The target is a bacterial ImmA/IrrE family metallo-endopeptidase.

Target sequence: MRRGFKAEAERLGEQVRDELGLGKTDALPLDRLAAERGAELRSAGDLIDVARLAEIDRLQPGAFSACTFEIGDRKVIVWNPLASPGRRTSDIAHELSHVLLKHAVKEVHTIGELTFFGCDPDEEQEANWLAGCLLLPRKLLVATLRAGATAADIAERYEVSLQMANYRISATGVMRQVARR

Starting minibinder: RNPFYVVFKDEELIDPEIIDFALDIIFSLAAEKATKSEREKLEEAKEKFEENGNEEDLEEALSEAFEILSQ

Structure prediction before any mutation:
């Protein structure tokens, strides 16, 4: 991850949340953010048979978490309904982070008018970090932790995984800030 | 032309099963939006591809789907 990205991502996350009119501890409204960036959120379960989704997931674990289809000016983010609610939240925020960061992608395969793109590992790391900033920004973590919330309380309230809540608290160092204030 | 595309997390995951999954999503999105006449044309193109298994028939079915989706 390039130098200075974590600070840039925190500022971008705060800017995006301000543009959405969010208070300090408000949950990120994924559908509103998607709509503002010209993206539609769809469950794969509304589009194909769930049994087929389960087969893909069994044969290639983690192959599909969420993906973005660009159709002219339309973006459709399709998410995996078999994932836990917390995983769904992070998967969608991850896709929206690619949109926000305007990640350049590498063409991998083409069939007629359809092109498949992949993202490089550095862009994936950036998208993961920004998704955390959008979902659980530092100010949200400080305020909720000072109010006595645990990582489990945060995970439940914001519909993120316990692992993400723990990682955000650890990686941002907010517990040092909470202790001083 | 205007490319229509899908982005996956890991570029090494592009294999036949993932491609088929992406195609099913695209065709399903088109079918939801299609008029009755458009849906019939789309299904005919899909059936030709399923019957013949060649890339030209797939490209034709995709072109029908993307025409519907671009409306």

Every structure and binding outcome here comes from a predictive model, and none is measured.

The binder's Y5, on its strand, lies against target E70, T115 and F117 and hydrogen-bonds to E70. Would you estimate that Y5F improves, impairs or maintains binding? It likely improves it. F5 keeps the same neighbors and the backbone bond to E70, losing only the side-chain bond. The hydroxyl seems dispensable, though the contacts don't explain the gain. This mutant becomes the current lead.

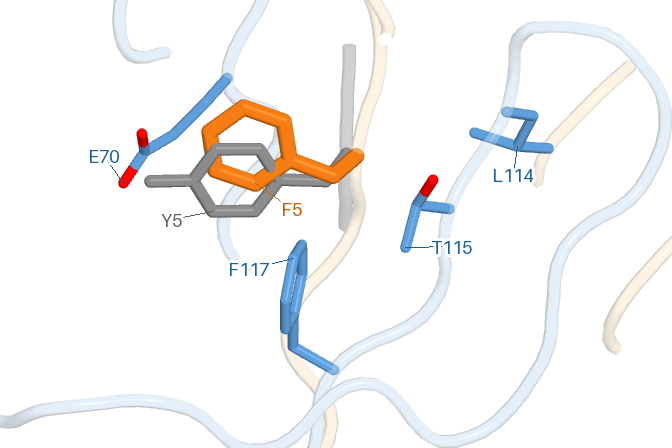
Y5F beside target E70, T115 and F117, with the old side chain gray, the new one orange and target residues blue. The close-ups each come from a single predicted structure, whose polar contacts are dashed; the discussion ignores those that don't recur across predictions.

Binder P3 touches target G72 and E113, while I26, on the first helix, meets target F69 and L114. How would P3R with I26L change the interaction? It is predicted to stay about the same. R3 moves to target E70 and F117, and L26 keeps only F69. Gains and losses may cancel, and neither change is kept.

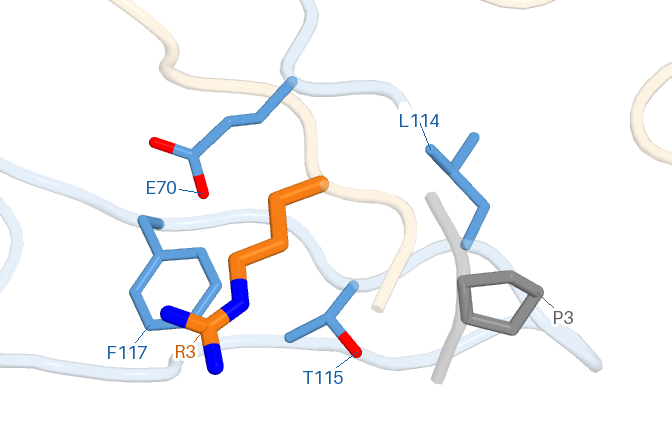
P3R near target E70 and F117, with the old binder overlaid on the new pose.

Binder K9, just past the strand, hydrogen-bonds to target S65 and touches H94. F21, on the first helix, rests against target I48, I56 and F64. Can you order K9H with F21L without worrying about losing binding? Yes, predicted binding improves. H9 hydrogen-bonds to target E95, H98 and E124, reaching the HExxH motif typical of metalloproteases, and L21 adds target L53. Histidine can both donate and accept hydrogen bonds, which may suit this polar cluster, but either change could be responsible. Both carry forward.

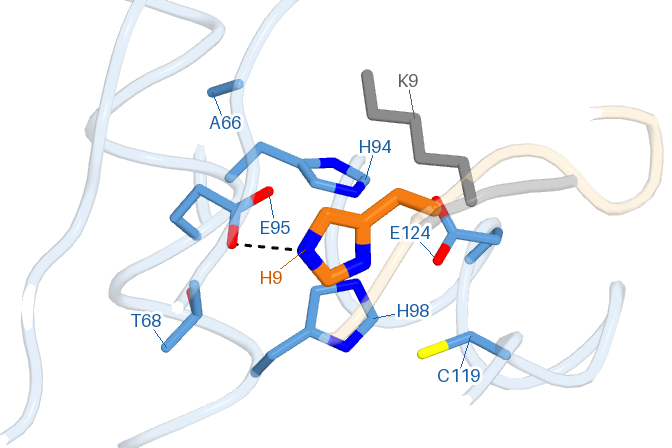
K9H among target H94, E95, H98 and E124.

On the binder's strand, F8 touches target F116. In the following loop, D10 has no lasting partner and D15 hydrogen-bonds to target Q60, while helical I25 meets target F69 and V78. Is binding preserved with F8L, D10Q, D15T and I25L? It is predicted to be preserved and improved. L8 adds target C67 but loses a backbone bond to C119, Q10 stays free, and T15 keeps the Q60 bond. L25 also reaches target A44, L47 and I48, suggesting a better hydrophobic fit, though its share is not isolated. All four join the current lead.

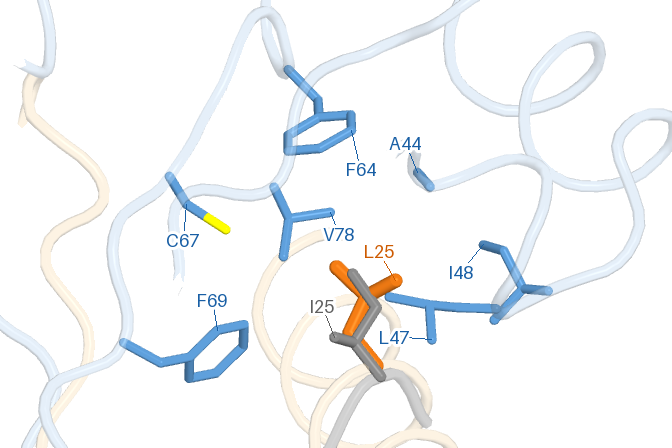
I25L among target A44, L47, I48, F69 and V78.

Binder N2 grazes target G72, and L8 sits against target C67 and F116. Does the N2Q, L8A mutant lose or gain affinity? It loses predicted affinity. Q2 finds no regular partner, and A8 retains only its backbone bond to target F117. Alanine is probably too short to cover this hydrophobic patch. The pair is dropped.

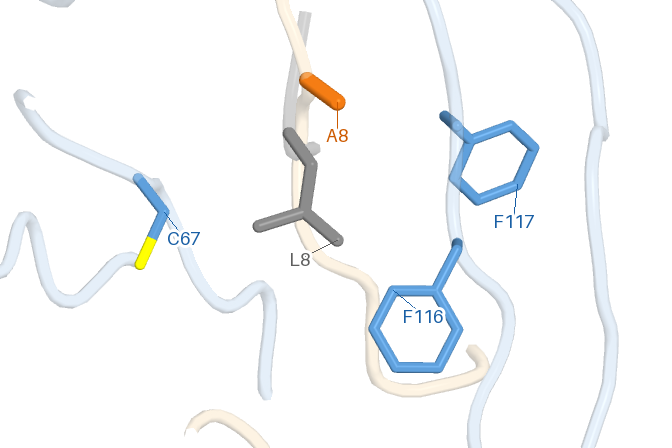
L8A beside target C67, F116 and F117.

Back on the strand, F5 touches target E70, T115 and F117, and V7 touches target V105. Do you expect F5R with V7I to improve, impair or maintain binding? It likely improves it. R5 forms a salt bridge with E70, and I7 extends to target T68 and E70, with the backbone pairing intact. Complementary charge and a larger strand-friendly side chain may both help. This becomes the current lead.

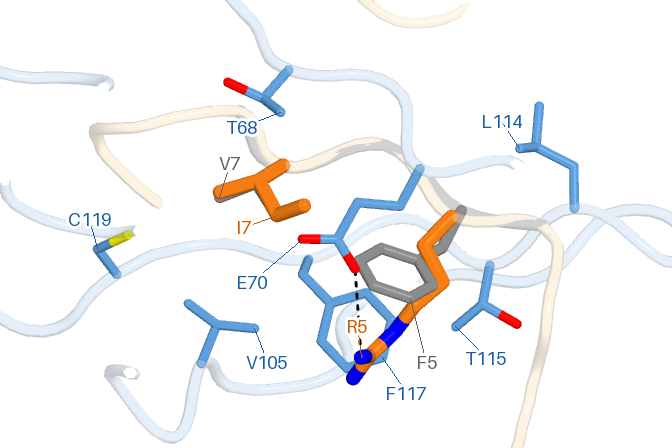
F5R and V7I with target T68, E70, V105 and F117.

Binder L8 contacts target C67 and F116, and I26 contacts target F69. S28 hydrogen-bonds to the backbone of target L47, and E59, on the third helix, touches target I111 and G112. How would L8F, I26F, S28G and E59V together change the interaction? The model expects them to weaken it. F8 adds a backbone bond to target C119 and F26 reaches target L114, but G28 loses its hydrogen bond and V59 loses I111. Glycine may also loosen the helix. The cause can't be singled out, and none is kept.

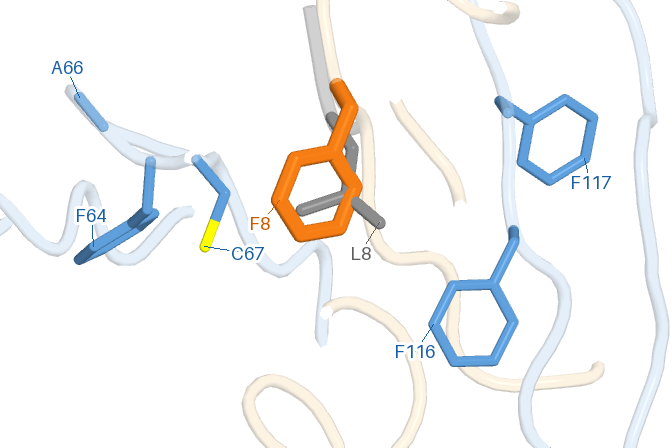
L8F beside target C67, F116 and F117.

Binder L29, late in the first helix, nestles against target L47, F69 and V76. Can you order L29Y without risking binding? No, binding likely drops. Y29 gains hydrogen bonds to target E40 and R74 but leaves F69. Those polar bonds apparently fail to repay the lost hydrophobic contact, so leucine stays.

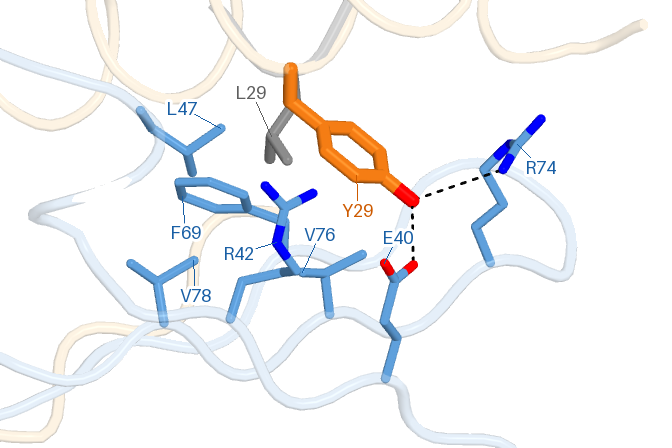
L29Y with target E40, L47, F69, R74 and V76.

Binder T15 hydrogen-bonds to target Q60, and A22, on the first helix, only brushes target F69 and F116. Is binding preserved with T15Q and A22W? No, it is predicted to fall sharply. Q15 loses the bond. W22 meets target F64, C67 and F116, while binder V6 loses C67. The bulky ring may crowd the binder's own strand, although V6 can lose that contact for other reasons. Both are discarded.

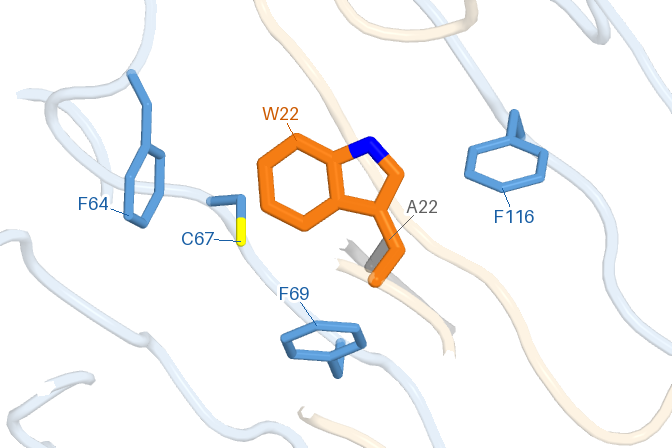
A22W among target F64, C67, F69 and F116.

The binder's loop residue E11 forms a salt bridge with target K106 and touches V108, while L58, on the third helix, contacts target I111. Does E11D with L58F lose or gain affinity? It loses a great deal of predicted affinity. D11 has no consistent partner, and F58 still meets I111. Aspartate may be too short to reach K106, though the added bulk at 58 could also matter. The current lead stands.

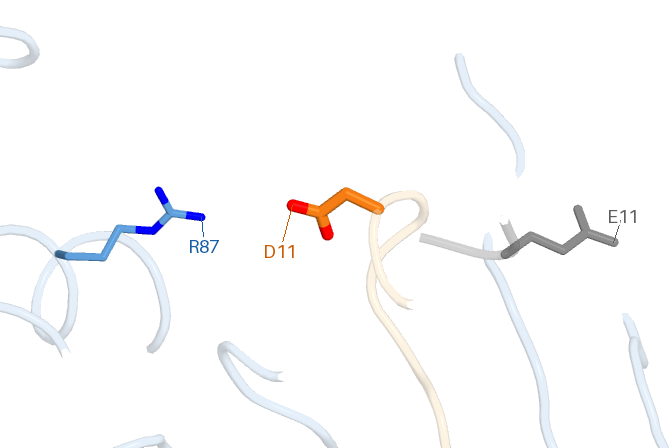
E11D with target R87, the old binder overlaid on the new pose.

Binder P3 shares a backbone bond with target G72, and F66, on the third helix, leans on target I71. What is your estimate for P3A with F66Q: improved, impaired or maintained binding? It is likely much impaired. A3 bonds to the backbone of target E113 instead, and Q66 loses touch with the target. Since an earlier mutant tolerated losing the proline, removing the hydrophobic ring is the likelier cause. Neither change stays.

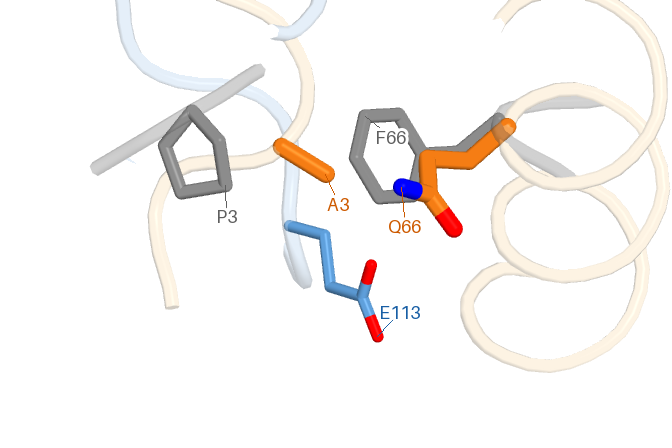
P3A and F66Q with target E113.

Binder I26 rests against target F69. How would I26F alone change the interaction? It is predicted to weaken it. F26 still touches only F69, while elsewhere the binder loses contacts with target C67 and E113. The larger ring may disturb its neighbors without adding anything, so isoleucine remains.

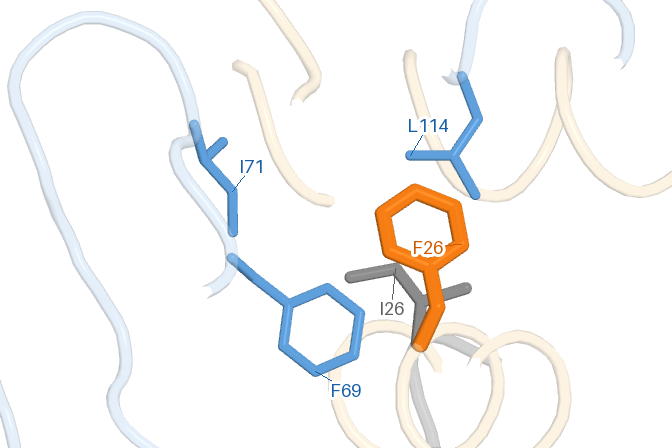
I26F near target F69, I71 and L114.

Binder L29 touches target L47, F69 and V76. Near the binder's end, L69 touches target I71 and hydrogen-bonds through its backbone to target R74. Can you safely order L29V with L69I? No, predicted binding drops steeply. The binder shifts on the target, V29 moves to I71 and R74, and I69 only skims I71 and G72. These beta-branched residues may lack leucine's reach and suit helices less well. Both leucines stay.

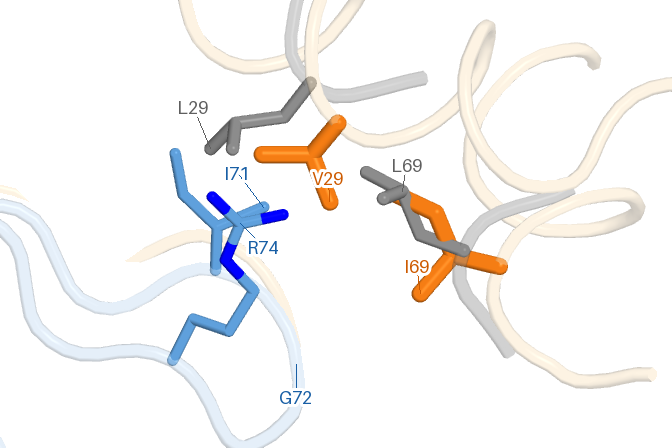
L29V and L69I with target I71, G72 and R74, the old binder overlaid on the new pose.

Binder I26 meets target F69, while its neighbor F27 has no stable target partner. Is binding preserved with I26F and F27M? No, the model has it reduced. F26 now also touches target L114, but binder L62 loses that contact, and M27 stays off the interface. Because I26F alone also fares worse, it may account for this result. The pair is set aside.

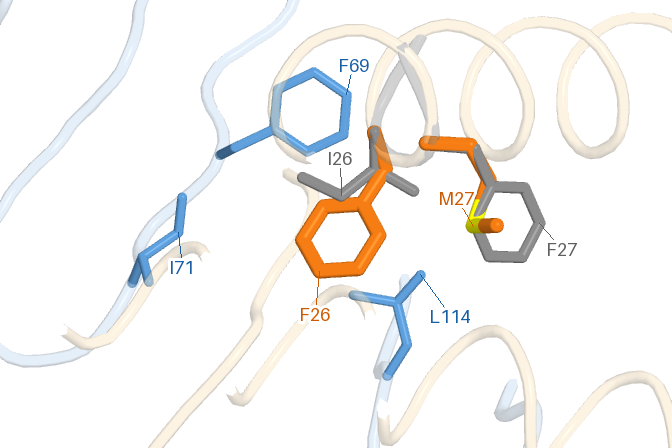
I26F and F27M with target F69, I71 and L114.

Binder L25 contacts target A44, L47, I48, F69 and V78, and L29, a helical turn away, contacts L47, F69 and V76. Does L25V with L29F lose or gain affinity? It is expected to lose affinity. V25 keeps only F69. F29 spreads to target R42, I71 and V78 but leaves F69, as tyrosine and valine do at that position. The larger ring apparently cannot make up for the smaller neighbor, and neither is kept.

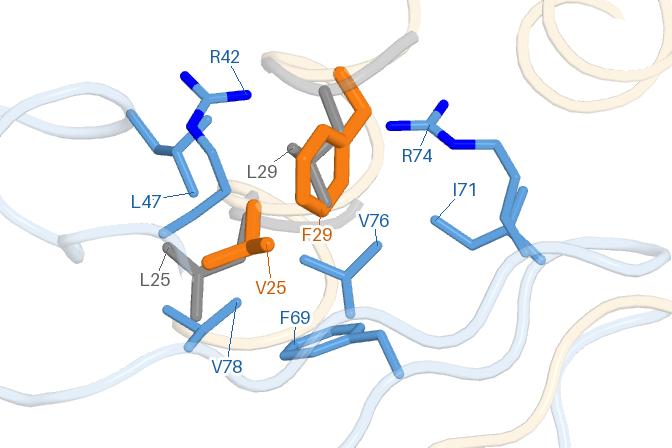
L25V and L29F with target R42, L47, F69, V76 and V78.

The best design overall carries Y5R, V7I, F8L, K9H, D10Q, D15T, F21L and I25L. It is predicted to bind far better than the start, with a confidently modelled interface.

Final sequence: RNPFRVILHQEELITPEIIDLALDLIFSLAAEKATKSEREKLEEAKEKFEENGNEEDLEEALSEAFEILSQ

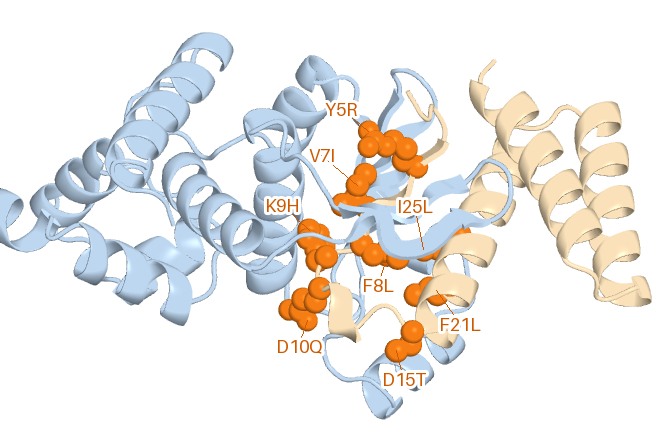
The final complex, target pale blue and binder pale orange, with side chains that differ from the start as orange spheres.

The predictions favor a binder whose strand, residues 4 to 8, pairs with the target's backbone at T68 and E70 on one side and T115 and F117 on the other. They favor arginine at 5 facing target E70, and hydrophobic side chains at 6, 7 and 8. In the loop beyond, they favor histidine at 9 for the cluster around target H94, glutamate at 11 to reach K106, and a short hydrogen-bonding residue at 15 for Q60.

On the first helix, the favored pattern is leucine at 21, 25 and 29, with alanine at 22 and an aliphatic residue at 26, covering the hydrophobic surface around target L47, F64 and F69. On the third, it is L58, F66 and L69 against target I111 and I71.

Many of these preferences come from grouped changes and remain inferences. The clearest things to avoid are phenylalanine at 26 and tyrosine at 29. The predictions also caution against tryptophan at 22, shorter side chains at 8, 11, 25 or 29, and a polar residue at 66.